Antibody changes at a site on the lytic transglycosylase MltA

An arginine was the most distinctive residue of this site, approached by both antibody chains at once. The target was endo-type membrane-bound lytic murein transglycosylase A from Enterobacterales, and the binder was an antibody Fv. Every structure and every gain, loss or tie described here was computed, not measured.

Target: MFQSRNYLFDPASNIDTGTAYLAILQNTYLGSISNPTSRRYAVITAYNGGAGSVLKVFSSDRTKAPDVINRMSPGDVYETLTTKHPSGESRNYLKKVNNAQKSYRR

Starting antibody: VH: QVQLVQSGAEVQKPGASVKVSCKASGYTFTDGDINWVRQATGQGLEWMGWMSPYTGETGYAQKFQGRVTLTRNTSISTAYMELTSLRSEDTAVYYCATEGTGPYENDGGFAYWGQGTLVTVSS VL: DIQLTQSPSSLSASVGDSVTITCRASQGINKGLAWYQQRPGKVPEVLIYAASYLQSGVPSRFSGSGSGTDFTLTISSLQPEDVATYYCQKYLSKFYTFGQGTRLEIK

The predicted pose of the binder on its target:
């Protein structure tokens, strides 16, 4: 029953499951993050490690975490997630996905 | 497979203390918080507190503040709940549970539960 | 602190019925609500998270809805194995709370 966290970014394996979860992350858990770059960093990390763990990095009251994030620059959000998230896999996942997205730029 | 395995049943006298262990396997222990929930016979679920295995930080329900201590030993992937100054009203099954440590389909609530530990407080 | 009140406290229904259980929060919690099933003699299991999303492996006859303060769990086409106590839970905040529970019985 438990699936690998890396499974979610394999576009050949399960579009319907991955698409639904991205919508939950963007619209339900992380929708109050106003800066789209900060929100993308949070969503990428949460796709691997769960939204609760991402929010907890920024506040022990996770309902206040988006306000904390919204007072930070996107660069500081990235630095915080890649250094302070409890899961090494999730920290590396954010780095990997962000680097791959830079490769797609023209 | 994620498992949380708890220590066995305890019988204690009023005024004593109890310490219940919860050993985690099937995931990286420090990735997600451990919560403790109790349930007296025929009663509802009562949340006691959370503990981060990564930082050691805790948050306790007001009712248990001052009597409960949540700790861990990361080298053996084990969380502990200690409850002091026991009373007969503390007789319950005590559960540990994890807050959904990474699976994308389960970010809400407590995804995995221990089997429960009965603590009986009687004279 | 935020209180959760479930209604009804207990209910009795027949196989095949549709039943609805409500949970009211004393303050807005957006969609930070989960539903649990506890079958007799078993540990609790999460059914629904984020108010409306089914946990993997949960039958589609279970559904959840709501946002803010008013939430519902619906079981369509009730089955004998649905005999349980159902709990709502607020999560995501610093402190968590369960509703008092709703006992479901089959007539």
């Amino acid at each position: 029953m438990f699936q690998s966290r890396n499974y979610l970014f394999d576009p050949a394996s399960n579009i319907d499951t991955g698409t639904a979860y991205l919508a939950i992350l963007q619209n339900t858990y992380l929708g109050s993050i106003s800066n789209p770059t900060s929100r993308r960093y949070a969503v990428i990390t949460a796709y691997n490690g769960g939204a609760g763990s991402v929010l907890k990095v920024f506040s022990s009251d996770r309902t206040k975490a988006p306000d904390v994030i919204n007072r930070m620059s996107p660069g500081d959000v990235y630095e915080t997630l890649t250094t302070k998230h409890p899961s090494g896999e999730s920290r590396n996942y954010l780095k990997k996905v962000n680097n791959a997205q830079k490769s797609y730029r023209r | 497979q994620v498992q949380l395995v708890q220590s066995g049943a305890e019988v204690q006298k009023p005024g004593a203390s109890v310490k219940v262990s919860c050993k985690a396997s099937g995931y990286t222990f420090t990735d997600g918080d451990i919560n403790w929930v109790r349930q007296a016979t025929g009663q509802g679920l009562e949340w006691m507190g959370w503990m981060s295995p990564y930082t050691g930080e805790t948050g306790y329900a007001q009712k248990f503040q001052g009597r409960v201590t949540l700790t861990r030993n990361t080298s053996i992937s084990t969380a502990y709940m200690e409850l002091t100054s026991l009373r007969s009203e503390d007789t319950a099954v005590y559960y540990c549970a994890t807050e959904g440590t990474g699976p994308y389909e389960n970010d809400g609530g407590f995804a995995y539960w221990g089997q429960g530990t009965l603590v009986t407080v009687s004279s | 602190d935020i209180q959760l009140t479930q209604s009804p406290s207990s209910l009795s229904a027949s196989v095949g019925d549709s039943v609805t259980i409500t949970c009211r929060a004393s303050q807005g919690i957006n969609k930070g609500l989960a539903w649990y099933q506890q079958r007799p003699g078993k540990v609790p299991e999460v059914l629904i998270y984020a108010a409306s999303y089914l946990q993997s492996g949960v039958p589609s006859r279970f559904s959840g809805s709501g946002s803010g303060t008013d939430f519902t769990l619906t079981i369509s086409s009730l089955q004998p194995e649905d005999v349980a106590t159902y709990y709502c839970q607020k999560y995501l905040s610093k402190f968590y709370t369960f509703g008092q529970g709703t006992r479901l019985e089959i007539k």

Numbering runs sequentially along each chain. Antibody residues are marked heavy or light, and unmarked residues belong to the target.

In the starting model that arginine, R62, met heavy E99, light Y96 and the backbone of light L92. Heavy D107 and light Y91 lay against the helical surface around Y21 and Y29, while CDR-H1 and CDR-H2 reached K56 and the loop carrying P86 and S87. Each step was made on the best design so far and compared with it.

Step 1. Light L92T changed a CDR-L3 leucine that rested against Y29 and hydrogen bonded to R62 through its backbone. The variant ranked far lower, and its position on the target could not be modelled reliably. Threonine keeps the backbone groups but is shorter and more polar, so it probably covered the tyrosine ring less well.

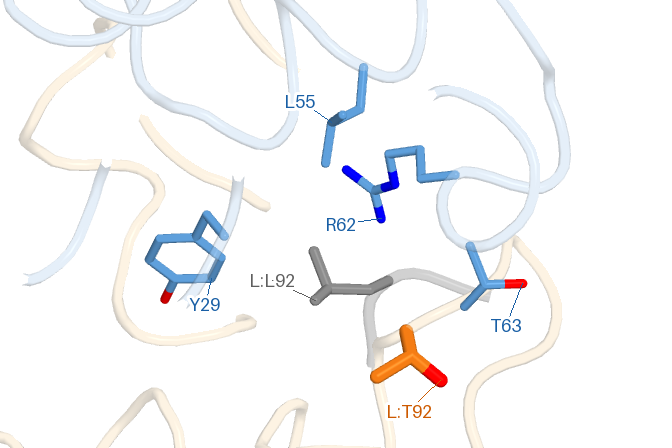
Light L92T near Y29, L55, R62 and T63, overlaid on the earlier pose, with the old side chain gray, the new one orange and target residues blue. Each close-up shows one of several predicted models, with close polar atoms joined by dashes; the text follows the consensus of the predictions, so the two can differ.

Step 2. Heavy E99D shortened the CDR-H3 glutamate that formed a salt bridge with R62. It ranked far lower and gave no dependable complex. Aspartate has the same charge with one methylene less, which suggests that the carboxylate needed the full length of glutamate to meet the arginine.

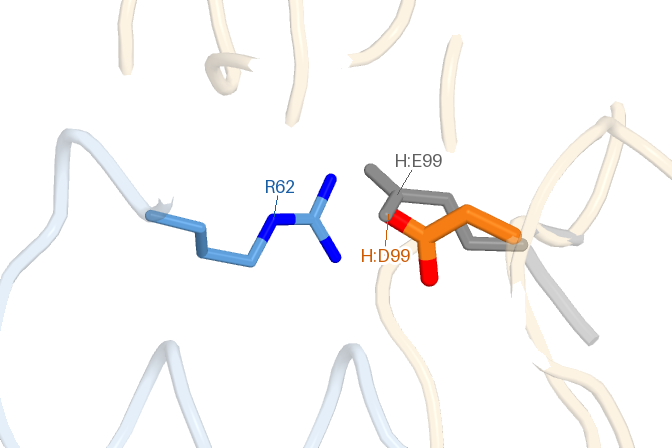
Heavy E99D beside R62, overlaid on the earlier pose.

Step 3. Heavy D107S replaced a CDR-H3 aspartate that hydrogen bonded to Y21 and the A51 backbone and nestled against Y21, Y29, G50 and A51. The result ranked lower, with an uncertain placement. Serine can form hydrogen bonds, but it may have been too small to span this patch.

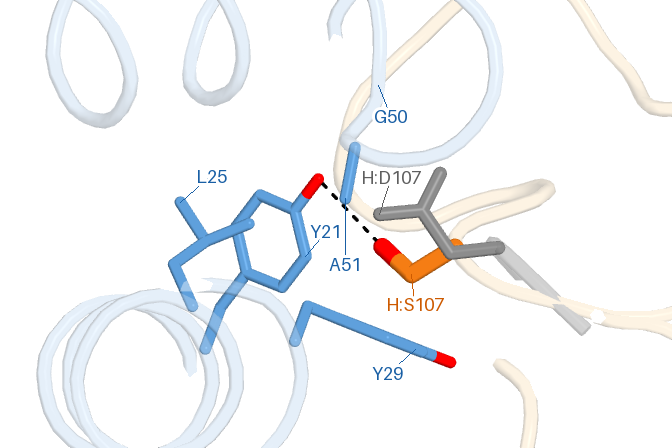
Heavy D107S among Y21, L25, Y29, G50 and A51.

Step 4. Light K31D reversed the charge of a CDR-L1 lysine lying against T28. This ranked far lower, and the docking became unreliable. The lysine had no salt bridge to lose, so its long aliphatic stem may have been what suited T28, although that small contact hardly explains so large a drop.

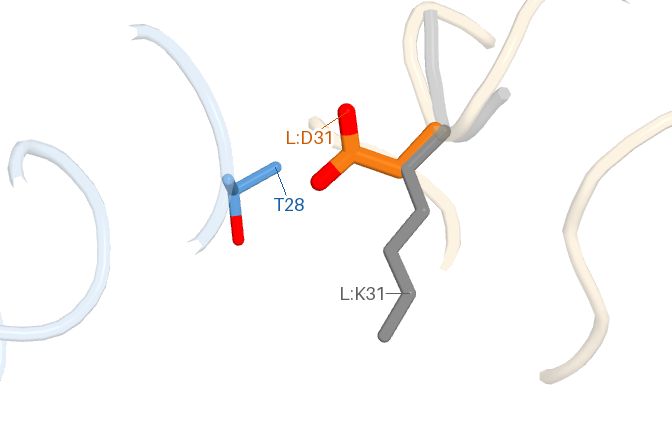
Light K31D next to T28, overlaid on the earlier pose.

Step 5. Heavy T30Y put an aromatic ring in CDR-H1, where threonine only grazed P86. The design ranked far lower and had no trustworthy pose. Aromatic rings often stack well on proline, but here the loss of threonine may have disturbed the antibody loop itself.

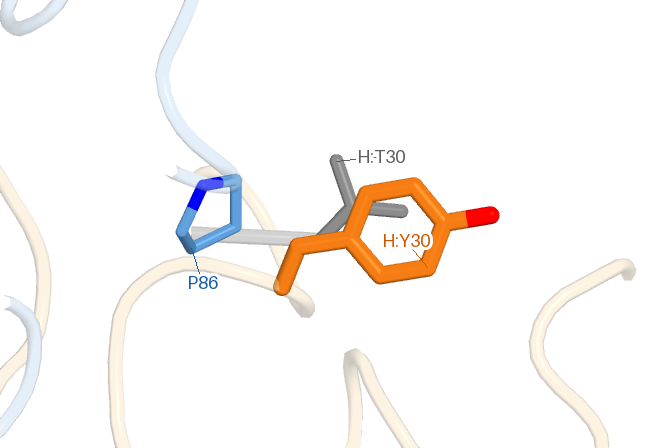
Heavy T30Y next to P86.

Step 6. Light S93A removed the hydroxyl from a CDR-L3 serine in marginal contact with D61, R62 and T63. It ranked lower, and the model did not settle on a binding mode. Those faint contacts offer little explanation, but the serine may have helped shape the loop between light L92 and light K94, both of which touched the target.

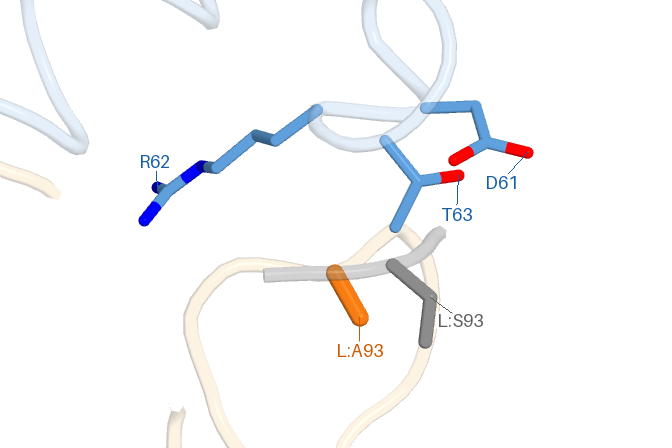
Light S93A near D61, R62 and T63.

Step 7. Heavy G108N added a side chain to a CDR-H3 glycine that just brushed Y29. A far lower rank followed, without a reliable complex. Glycine takes little room and permits unusual backbone angles, and either property could have mattered directly beside heavy D107.

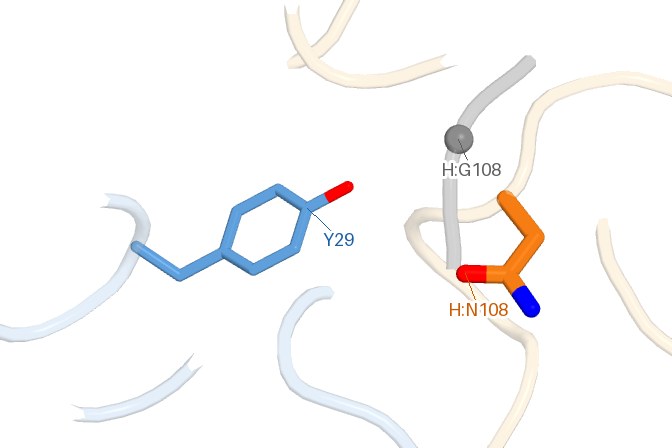
Heavy G108N beside Y29, overlaid on the earlier pose.

Step 8. Heavy D31Y replaced the CDR-H1 aspartate that paired with R5 and leaned on S87. The variant ranked far lower, and its pose was doubtful. Tyrosine gave up the negative charge and brought a large ring to a polar spot, so a compact acid was probably the better match.

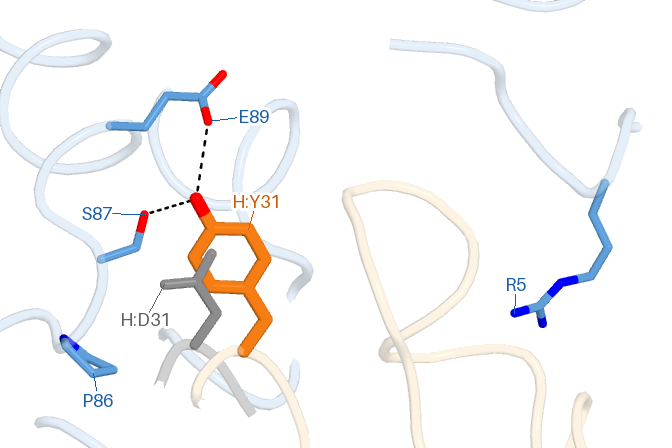
Heavy D31Y with R5, P86, S87 and E89.

Step 9. Heavy D33Q + light Y91W changed a CDR-H1 aspartate salt-bridged to K56 and a CDR-L3 tyrosine that both touched and hydrogen bonded to Y29. Together they ranked far lower, leaving no credible placement. Glutamine cannot form the ion pair, and tryptophan is bulkier and lacks the hydroxyl. Either could have been responsible.

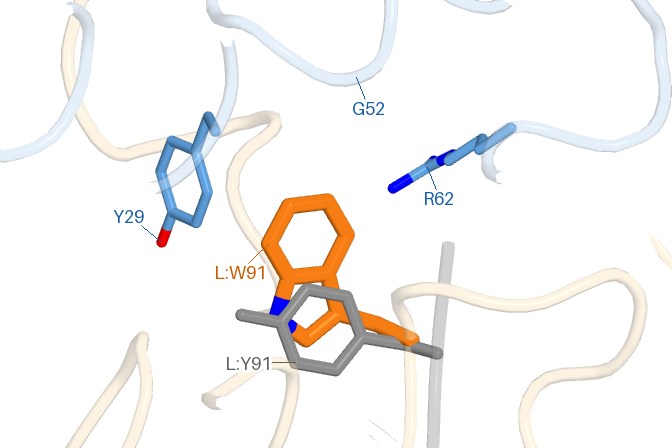
Light Y91W near Y29, G52 and R62.

Step 10. Heavy D107Q returned to the aspartate bonded to Y21 and the A51 backbone. It ranked about level with the best design so far, which remained the starting antibody. Glutamine lay against Y21 and made a backbone hydrogen bond to Y29, without the aspartate's original hydrogen bonds. Taken with the serine result, this suggested that the charge was dispensable as long as the polar side chain was large enough to cover Y21.

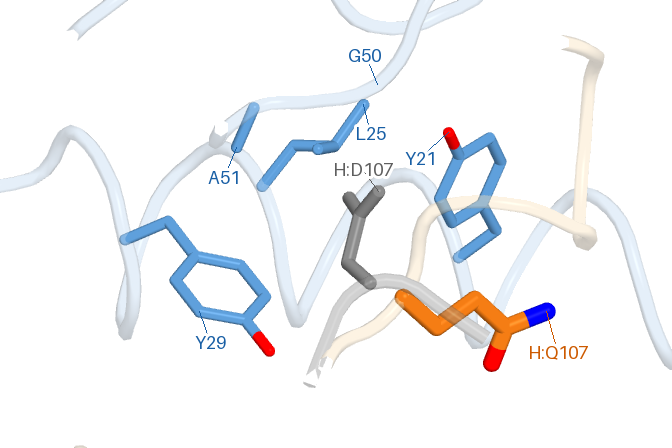
Heavy D107Q among Y21, L25, Y29, G50 and A51.

Step 11. Heavy D31N + heavy W50D altered the aspartate facing R5 and S87 and a CDR-H2 tryptophan lying across K56 and S60. The pair ranked far lower and could not be placed with confidence. An aspartate might have attracted K56, but it could not supply the broad face that tryptophan offers a lysine. The loss of charge at heavy 31 may also have contributed.

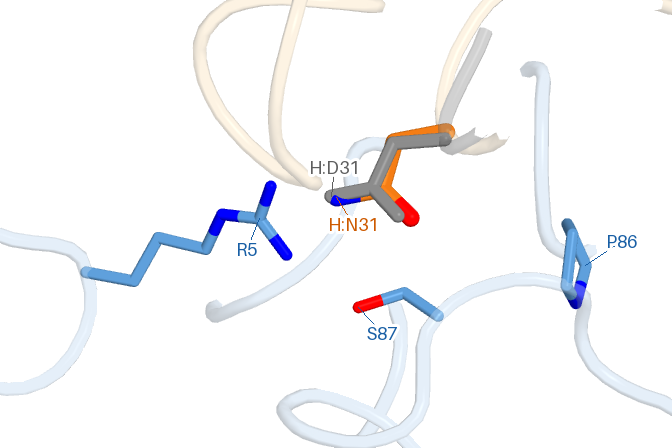
Heavy D31N near R5, P86 and S87, overlaid on the earlier pose.

Step 12. Heavy T30V swapped the hydroxyl of the threonine at the edge of P86 for a methyl group. It ranked far lower, again with no dependable pose. Valine is nearly the same shape as threonine, so bulk could not explain both this and the tyrosine result. A role for the threonine hydroxyl in organizing CDR-H1 would fit both, though the contacts did not show one.

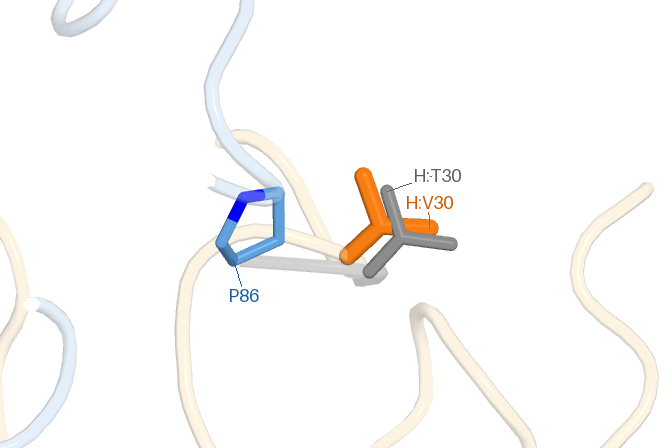
Heavy T30V next to P86.

Step 13. Heavy G32I placed a branched hydrophobic side chain at a CDR-H1 glycine with no steady contact to the target. The design ranked far higher and became the best design so far. Isoleucine made no lasting target contact either, but neighboring heavy D31 gained a hydrogen bond to S87, while heavy Y104 lost its contact with Y21. The benefit was probably indirect, with isoleucine stiffening the loop or filling space within the antibody so that heavy D31 and heavy D33 were better presented.

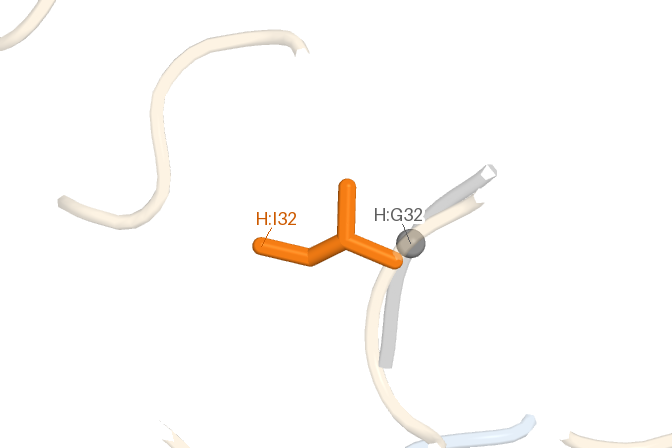
Heavy G32I, with no target residue close enough to be drawn.

Step 14. Heavy E99D was tried again, now alongside heavy I32, at the glutamate paired with R62. Once more it ranked far lower and yielded no reliable complex. The same result in two backgrounds strengthened the inference that reach mattered here as well as charge.

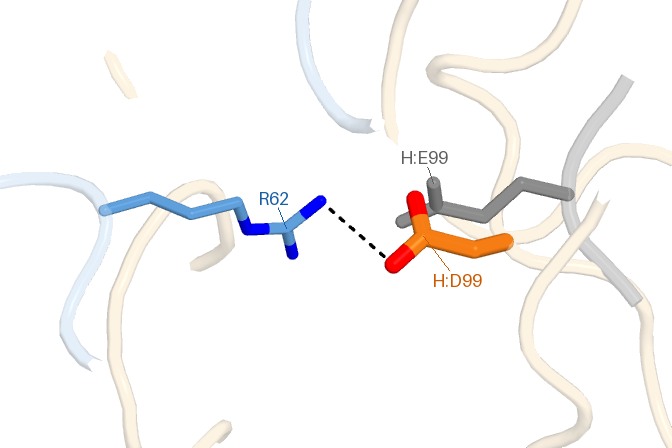
Heavy E99D beside R62.

Step 15. Light S93N enlarged the serine that now skimmed R62 and T63. It ranked far lower, and the binding mode was unresolved. Alanine and asparagine had both fared worse than serine, so this part of CDR-L3 seemed to prefer a side chain that was both small and hydroxyl-bearing.

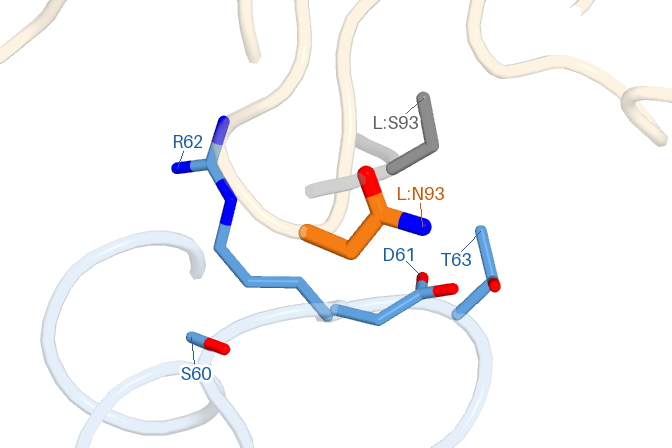
Light S93N near S60, D61, R62 and T63, overlaid on the earlier pose.

Step 16. Heavy Y54K + light Y49F changed a CDR-H2 tyrosine resting on P86 and a framework tyrosine that by then only grazed I24 and Y29. The combination ranked far lower. The lysine still touched P86 and hydrogen bonded to its backbone, but it brought a positive charge close to R91, while the phenylalanine sat against I24. Repulsion and the loss of a ring on proline were plausible causes, although neither change was tested alone.

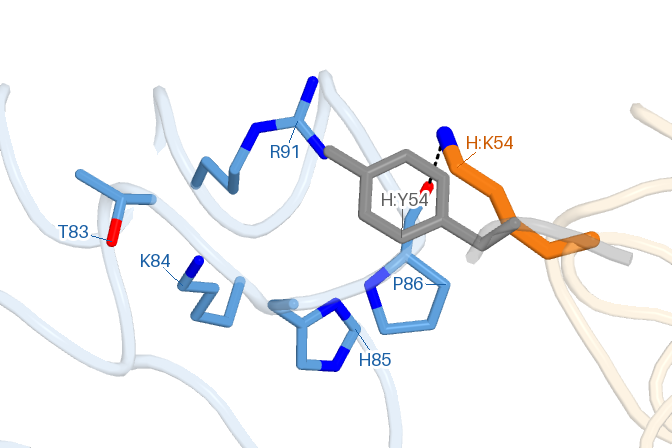
Heavy Y54K with T83, K84, H85, P86 and R91.

Step 17. Heavy T101K + light Y96R replaced a CDR-H3 threonine with no steady target contact and the CDR-L3 tyrosine that hydrogen bonded to R62. This design ranked higher, and both changes were carried forward. The lysine reached G49, while the arginine lost the hydrogen bond and put a like charge near R62. The added contact may have outweighed the repulsion, or heavy E99 may have offset the extra charge. The contacts did not fully explain the gain, and neither change could be credited separately.

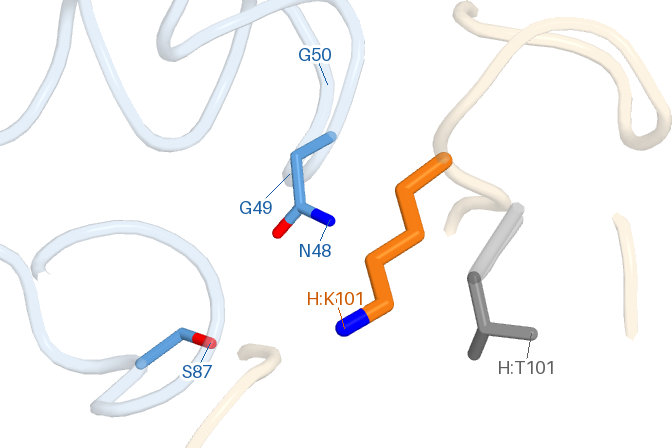
Heavy T101K near N48, G49, G50 and S87.

Step 18. Heavy T30F + heavy P103L changed the threonine bordering P86 and a CDR-H3 proline tucked against T17, Y21 and Y47. They ranked far lower, with no convincing pose. Leucine may have loosened a turn that fitted the target's tyrosines, but other replacements of heavy T30 had ranked far lower on their own, so the proline's share remained unknown.

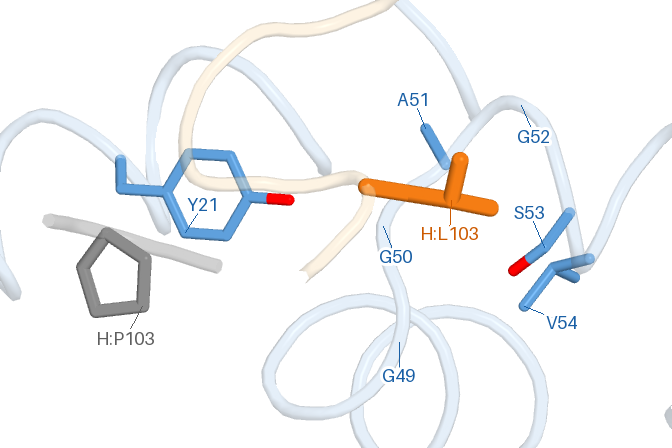
Heavy P103L near Y21 and the stretch from G49 to V54, overlaid on the earlier pose.

The best design overall was that of step 17, carrying heavy G32I + heavy T101K + light Y96R. It ranked far higher than the start, and its interface was predicted with confidence.

Final antibody: VH: QVQLVQSGAEVQKPGASVKVSCKASGYTFTDIDINWVRQATGQGLEWMGWMSPYTGETGYAQKFQGRVTLTRNTSISTAYMELTSLRSEDTAVYYCATEGKGPYENDGGFAYWGQGTLVTVSS VL: DIQLTQSPSSLSASVGDSVTITCRASQGINKGLAWYQQRPGKVPEVLIYAASYLQSGVPSRFSGSGSGTDFTLTISSLQPEDVATYYCQKYLSKFRTFGQGTRLEIK

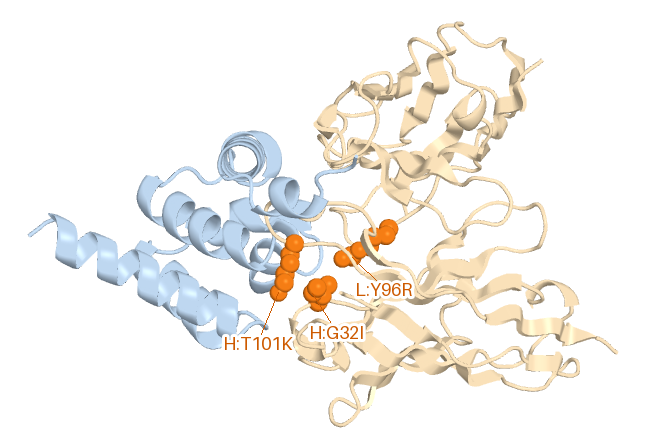
The whole final complex, with the target pale blue, the antibody pale orange and the side chains that differ from the start as orange spheres.

For this target, the predictions favored a full-length glutamate at heavy 99 to meet R62, and leucine at light 92 to cover Y29 while its backbone bonded to that arginine. At heavy 107 they favored a polar side chain large enough to lie against Y21, with aspartate and glutamine ranking alike. They also preferred lysine at light 31 beside T28, and aspartate at heavy 31, which in the final model engaged S87 rather than R5.

Other contacts were probed only through paired changes, so their individual weight was less certain. The favored design kept heavy D33 and heavy W50 on K56, heavy Y54 on P86, heavy P103 against Y21 and Y47, and light Y91 on Y29. Heavy K101 and light R96 were supported only as a pair.

Residues with little or no target contact mattered too, probably by shaping the loops: the predictions favored isoleucine at heavy 32, threonine at heavy 30, glycine at heavy 108 and serine at light 93. They argued against shortening the side chains that reached R62, Y21, Y29 and T28, against replacing those loop residues even conservatively, and, more tentatively, against trading the ring on P86 for a positive charge near R91.